# Mutating a nanobody against RSPRY1

This site on human RING finger and SPRY domain-containing protein 1 (RSPRY1) posed a mixed chemical problem. Its strands and loops set aromatic and aliphatic side chains among charged and polar ones, so a binder had to cover greasy surface without stranding groups that need hydrogen bonds. Every effect on binding described here came from a calculation on a predicted structure, not from an experiment.

Target sequence: LFLKEGRQLTYEKVNLSSIRAMLNSNDVSEYLKISPHGLEARCDASSFESVRCTFCVDAGVWYYEVTVVTSGVMQIGWATRDSKFLNHEGYGIGDDEYSCAYDGCRQLIWYNARSKPHIHPCWKEGDTVGFLLDLNEKQMIFFLNGNQLPPEKQVFSSTVSGFFAAASFMSYQQCEFNFGAKPF

Starting nanobody: QVQLQESGGGLVQPGSSLRLSCAASGFTFSSYTMHWVRQAPGKGPEWVSSISDSGDTTNYATSVKGRFSISRDNPSKTLYLQMNSLRPEDSAVYYCARVEFIYYARSAFDYRGQGTQVTVSS

Modelled complex:
């Protein structure tokens, strides 16, 4: 887990030595496969499968990255605990007012089941996607290989709780998360 | 009005090839990334491939990489999918798709045509 400006959930060797930032196998839709290390997810089902990570952040500035393993449809970003996984209805992260997601296959930003285009090219296998959550300025920033998009702010008008890193996967899509164990 | 019309499907044996076509009208075809999506009976949609507006960048689902080739001809407003070494698990209705920027995302793609059936059986 990575501490960045203003974060206070740092593992400053306080009380979290055994807790690992990873995908939460207890906060996942029915058919998503999570790797033994908890950092990689793959959908092998026909439904749009979702997961949240193990940590909830409600203050400071947080950042994580994803490596694109497959270049198909995924919606990756941030969600509160109020975001619902409606996997059989095709709803994922960014498809309600409690979540916001980056889609590198279709070149879209998703919020409240509506999309807008972004200027990044389609992601490719091996690309690094960055996800910044600034709870001081109430903004989310998405990066592709270090190139940032304009901030996203709409999700903060609807949310009253902290955020989890979260993602949704179309059939056979796969990515690997880096919550700070590897250098950014 | 945006229209997409798929063709070229059929019943073939494993190992065969097929070439799908998608005729586009009602929008500036050369300005859009285009996708192929397939759906087998009782399953949700599965993304297959994409091609950038210029045709310079292509991406493929892992299950089809090395066997399928996406292409486009912008003057004729036509998208193609060359499918080689077909397998029974490739059986599905194949749709070409354009991504629409403003709609509710109940499905992963918008503006699909009627599709073209591909059946691979022994």
């Amino acid at each position: 887990l990575f501490l960045k400006e203003g974060r206070q959930l740092t593992y400053e060797k306080v009380n979290l030595s055994s807790i690992r930032a990873m995908l939460n196998s207890n906060d996942v839709s029915e058919y998503l496969k999570i790797s033994p290390h908890g950092l990689e997810a793959r959908c092998d089902a026909s439904s749009f499968e979702s997961v949240r990570c193990t940590f909830c952040v409600d203050a400071g500035v947080w950042y994580y990255e994803v490596t694109v393993v497959t270049s198909g449809v995924m919606q990756i970003g941030w969600a509160t605990r109020d975001s619902k996984f409606l996997n059989h209805e095709g709803y994922g992260i960014g498809d309600d007012e409690y979540s916001c997601a980056y889609d590198g296959c279709r070149q879209l930003i998703w919020y409240n089941a509506r999309s807008k285009p972004h200027i990044h090219p389609c992601w490719k296998e091996g690309d690094t996607v960055g996800f910044l959550l600034d709870l001081n300025e109430k903004q989310m920033i998405f990066f592709l290989n270090g190139n940032q998009l304009p901030p996203e702010k709409q999700v903060f008008s609807s949310t009253v709780s902290g955020f989890f890193a979260a993602a949704s996967f179309m059939s056979y899509q796969q990515c690997e998360f880096n919550f700070g164990a590897k250098p950014f | 009005q945006v229209q997409l019309q798929e063709s070229g499907g059929g019943l073939v044996q494993p190992g065969s090839s097929l070439r799908l076509s998608c005729a586009a009208s009602g929008f500036t075809f050369s300005s859009y990334t285009m996708h192929w999506v397939r759906q087998a009976p009782g399953k949700g949609p599965e993304w297959v491939s994409s091609i950038s507006d210029s045709g310079d960048t292509t991406n493929y689902a892992t299950s089809v990489k090395g066997r399928f080739s996406i292409s486009r001809d912008n003057p004729s407003k036509t998208l193609y999918l060359q499918m080689n070494s077909l397998r029974p698990e490739d059986s599905a209705v194949y749709y070409c798709a354009r991504v629409e920027f403003i709609y509710y995302a109940r499905s992963a793609f918008d503006y699909r045509g009627q599709g073209t059936q591909v059946t691979v059986s022994s």

Residues were numbered sequentially along each chain, not by an antibody scheme. Each variant was built on the best design so far, called the reference, and compared with it.

## The CDR1 contact

The first mutation, T33→M, replaced a CDR1 threonine that hydrogen-bonded to target Q107. Applied to the starting nanobody, it yielded a looser predicted binder and was dropped. The methionine lay against target R106 and Q107 without the hydrogen bond, and several contacts shifted elsewhere. A small polar side chain probably suited this spot better.

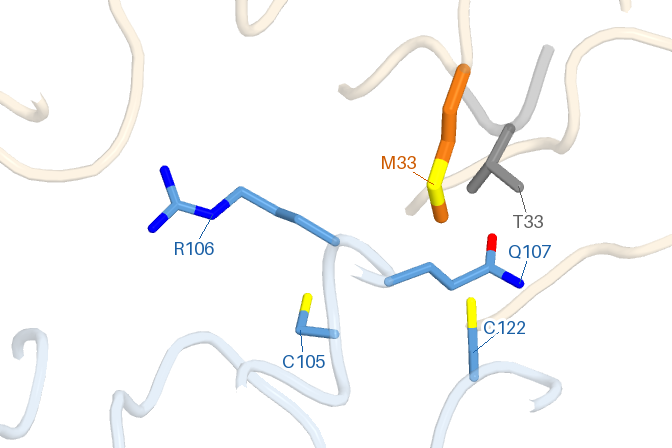
T33→M beside target C105, R106, Q107 and C122, with the old side chain gray, the new one orange and target residues blue. Throughout, dashed lines are the polar contacts of just the one model drawn; the discussion ignores those that don't recur across predictions.

## CDR3 and the neighboring CDR2

V99→D and R106→W came together in CDR3, where the valine touched target R106 and L108 and the arginine leaned on target Y91. The modeled complex suggested essentially no change in binding, so the reference stood. The nanobody adopted a different pose, with the aspartate lacking a steady partner and the tryptophan grazing target I119. These contacts did not explain the tie.

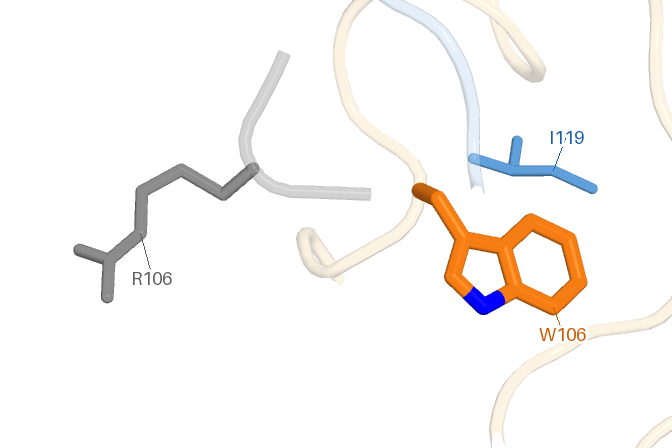
R106→W near target I119, with the old binder laid onto the new pose.

The next variant paired A105→P with R106→S. The alanine only brushed target G90, W110 and A113, while the arginine rested on target Y91. For this pair, the model expected binding to rise, and both mutations entered the reference. The proline sat against target G90 and Y91. The serine touched target W110, hydrogen-bonded to target Q75 and D95, and used its backbone to bond to target D95 and R106. Binder S107 also gained a backbone bond to target G90. A stiffer turn and a small polar residue may have seated the loop more closely, though neither mutation was tested alone.

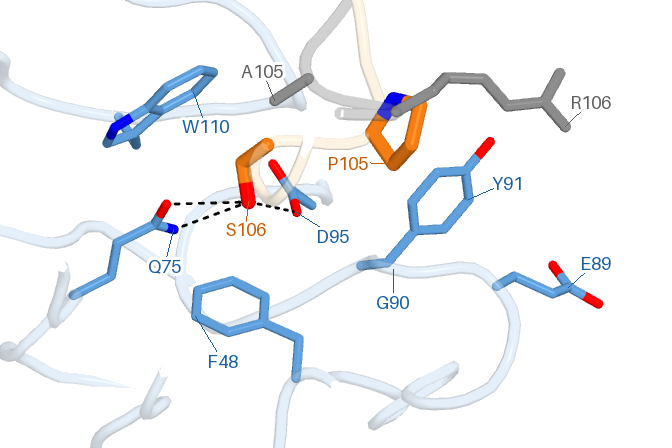
R106→S and A105→P among target F48, Q75, E89, G90, Y91, D95 and W110, with the old binder laid onto the new pose.

N59→V was combined with P105→A. The CDR2 asparagine touched target S71 and hydrogen-bonded to the backbone of target W123, and the proline covered target G90 and Y91. When it came to this pair, predicted binding got far worse, and neither was kept. The nanobody could not be placed reliably, so no new contacts could be read. Losing the asparagine's hydrogen bond, the proline's rigidity or both may have been responsible.

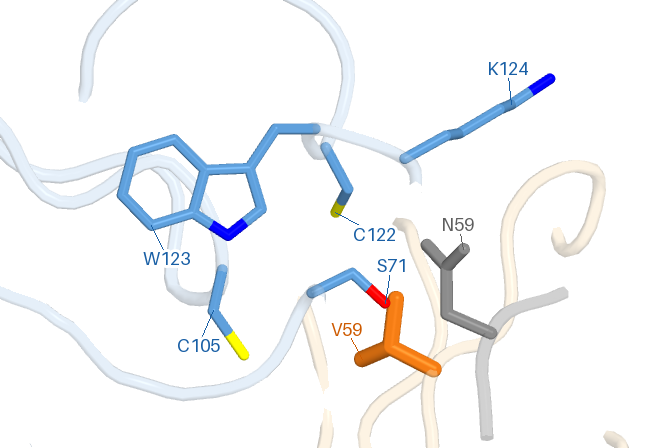
N59→V with target S71, C105, C122, W123 and K124.

## Along the CDR3 loop

Y104→N removed a ring that lay against target Y91 and A113. As a variant of the reference, it was predicted to be about equally effective and was not retained. The asparagine only skimmed target W110 and A113, while nearby binder residues gained packing and lost hydrogen bonds. The ring seemed to offer little net benefit.

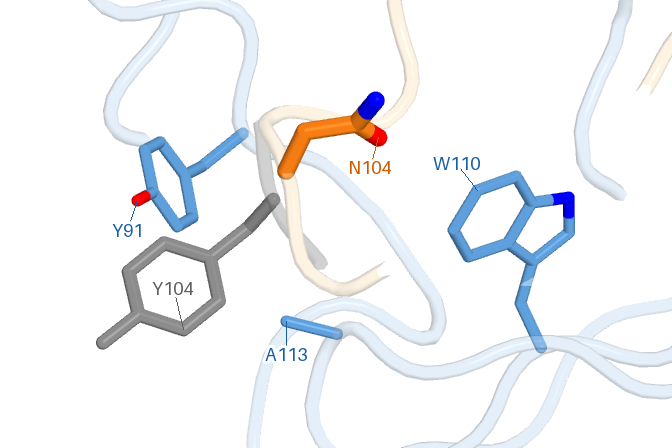
Y104→N beside target Y91, W110 and A113.

A108→D changed a residue whose backbone hydrogen-bonded to target R106. The variant showed roughly unchanged computed binding, and alanine stayed. The backbone bond survived, but no salt bridge to the arginine appeared, suggesting that this position worked mainly through its main chain.

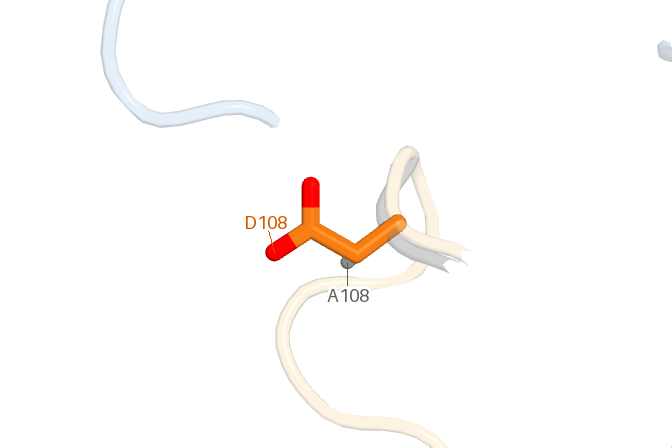
A108→D, with no target residue close enough to be drawn.

Y104→G removed the whole side chain that met target Y91 and A113. This mutation yielded a far tighter predicted binder, which became the reference. The glycine formed a backbone-to-backbone hydrogen bond with target A113, and binder I102 gained another with target S115. Because asparagine had brought no gain, losing the ring was probably not enough. Glycine's minimal size or wider range of backbone angles likely let the loop pair with the target's main chain.

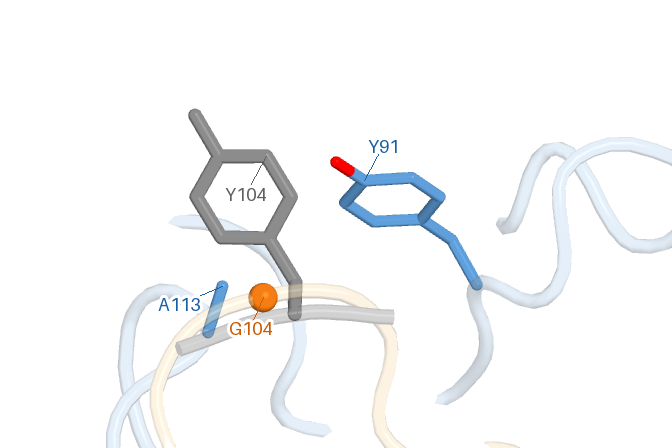
Y104→G beside target Y91 and A113.

## The base of CDR3

F109→M replaced a ring nestled against target V73, R106 and M170. The modeled complex suggested much looser binding than the reference, so phenylalanine stayed. Methionine kept only the contact with target R106. A broad, rigid ring apparently spanned this patch in a way that a thin, flexible chain could not.

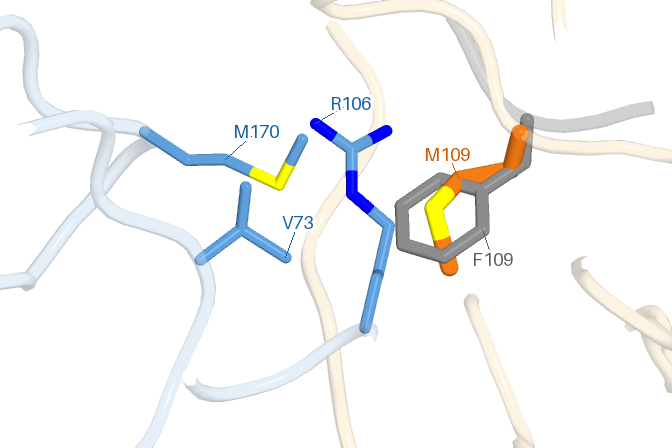
F109→M with target V73, R106 and M170.

V99→W enlarged the residue touching target R106 and L108. The model expected binding to fall sharply, and the mutation was discarded. Tryptophan reached target R106 but not L108, and binder A108 and F109 both lost their hold on that arginine. The bulky indole probably disturbed the arrangement around it.

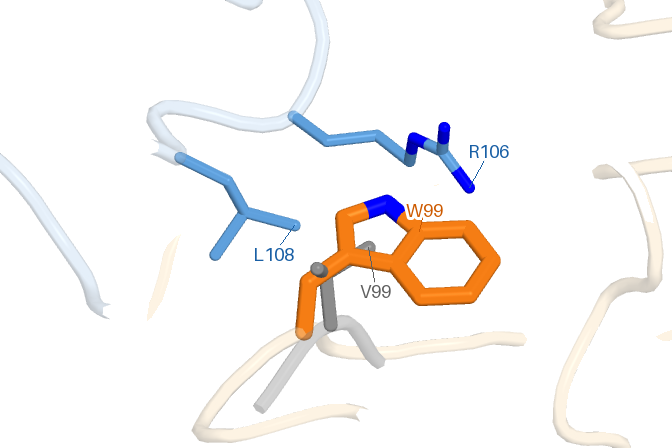
V99→W beside target R106 and L108.

## The target loops facing CDR3 and CDR2

E100→Q was paired with S107→Y. The glutamate grazed target L108 and S115, while the serine touched target F48 and G90 and hydrogen-bonded to the latter's backbone. With this pair, predicted binding stayed about where it was, and the reference was unchanged. The glutamine remained peripheral. The tyrosine kept the main-chain bond to target G90, added hydrogen bonds to target S171 and the S46 backbone, and reached target S47 and M170. The extra contacts brought no evident net gain.

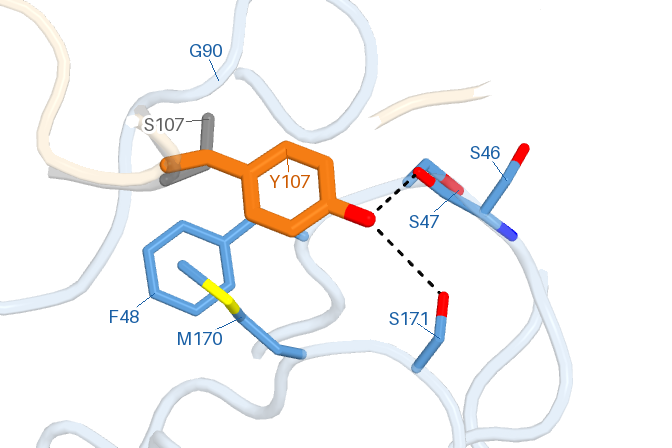
S107→Y among target S46, S47, F48, G90, M170 and S171.

T57→S came with S107→Q. The CDR2 threonine scarcely reached target K124, and the CDR3 serine lay against target F48 and G90. This variant was a stronger predicted binder than the reference and replaced it. Binder S57, N59 and the backbone of T58 all hydrogen-bonded to target K124. The glutamine bonded to the backbones of target S46 and G90 and touched target S47, F48 and M170. Either site could have supplied the gain, although tyrosine had made similar contacts at 107 in a variant that only tied.

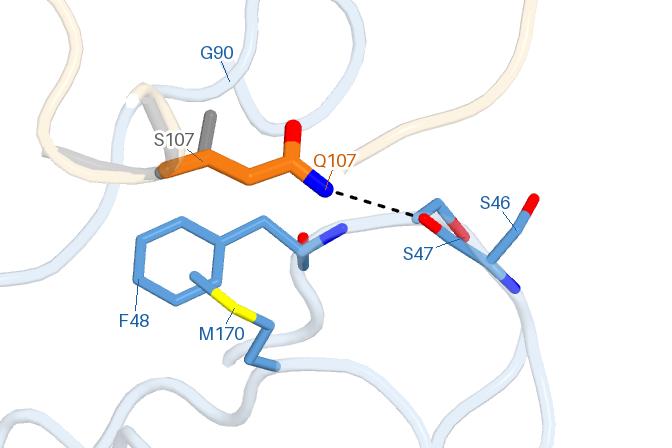
S107→Q among target S46, S47, F48, G90 and M170.

T58→A altered the CDR2 residue whose backbone bonded to target K124. The variant showed essentially unchanged modeled binding and was not carried forward. The alanine had no steady contact, and binder N59 also lost its bond to the lysine. Those particular bonds therefore seemed to contribute little.

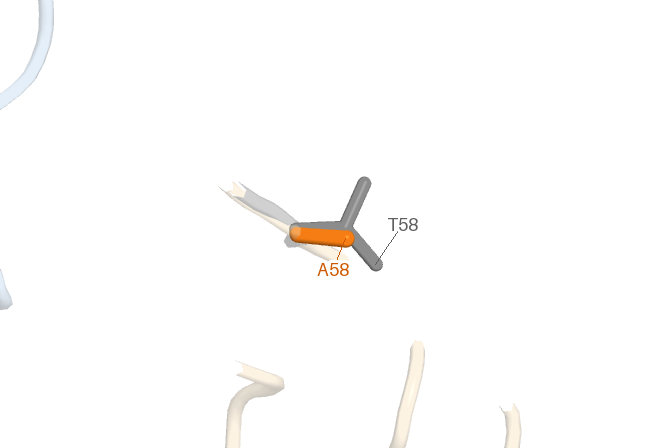
T58→A, with no target residue near enough to be drawn.

## Nonpolar contacts in CDR3

P105→R replaced the proline resting on target G90 and Y91. It yielded a looser predicted binder, so proline stayed. Arginine touched the same residues, leaving the loss unexplained by contacts. Proline's restraint on the loop backbone may have been what mattered.

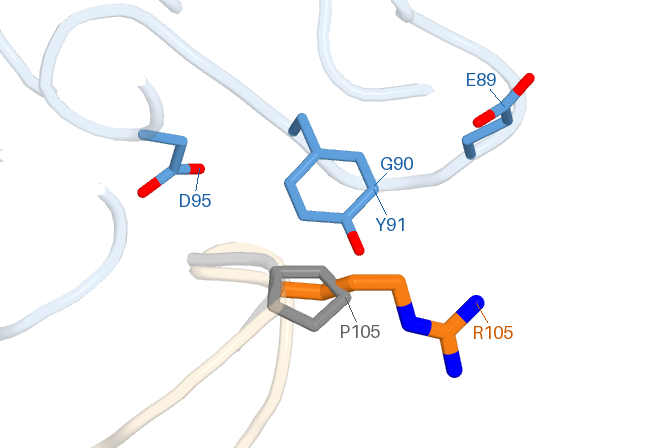
P105→R near target E89, G90, Y91 and D95.

V99→W was made again on the updated reference, where valine still touched target R106 and L108. The modeled complex suggested looser binding, and valine was retained. Contact with target L108 vanished once more, and binder F109 again lost target R106, consistent with crowding at the loop's base.

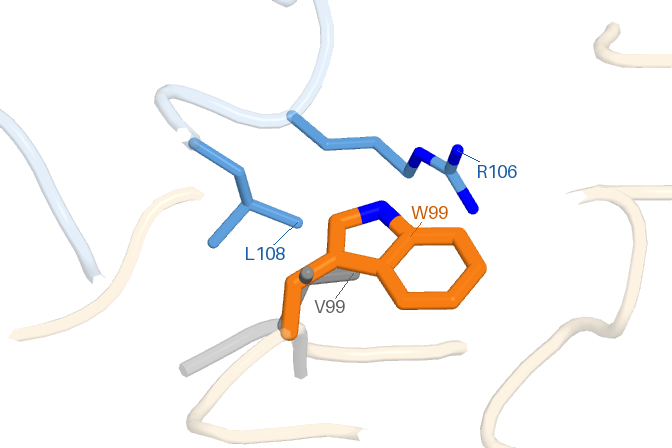
V99→W in the updated reference, beside target R106 and L108.

## The interface as a whole

The best design carried T57→S, Y104→G, A105→P, R106→S and S107→Q. It was predicted to bind far better than the start, with a confidently modeled interface.

Final sequence: QVQLQESGGGLVQPGSSLRLSCAASGFTFSSYTMHWVRQAPGKGPEWVSSISDSGDSTNYATSVKGRFSISRDNPSKTLYLQMNSLRPEDSAVYYCARVEFIYGPSQAFDYRGQGTQVTVSS

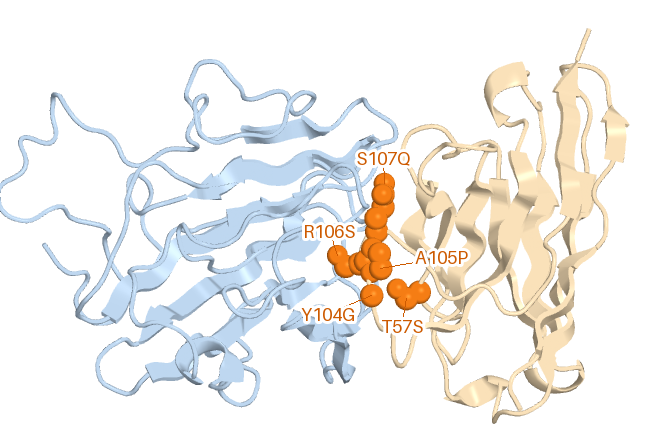
The whole final complex, with the target pale blue, the binder pale orange and side chains that differ from the start as orange spheres.

The predictions favored a CDR3 that brought its backbone close to the target. The clearest preference was glycine at binder position 104, accompanied by main-chain pairing with target A113 and S115. Proline suited 105, against target G90 and Y91. Serine at 106 reached target Q75 and D95, glutamine at 107 bridged target S46 and G90, and serine at 57 met target K124, although these three were favored only within paired mutations.

Around target R106, the predictions favored compact valine at binder position 99 and aromatic phenylalanine at 109. They also favored threonine at 33 and, less certainly, asparagine at 59. Framework contacts, including binder W47 against target S71, G72 and C105 and the salt bridge from binder K65 to target E125, were present but untested.

The changes to avoid were tryptophan at 99, methionine at 33 or 109, and arginine at 105. Adding an acid at 108 or trimming 58 to alanine made little predicted difference.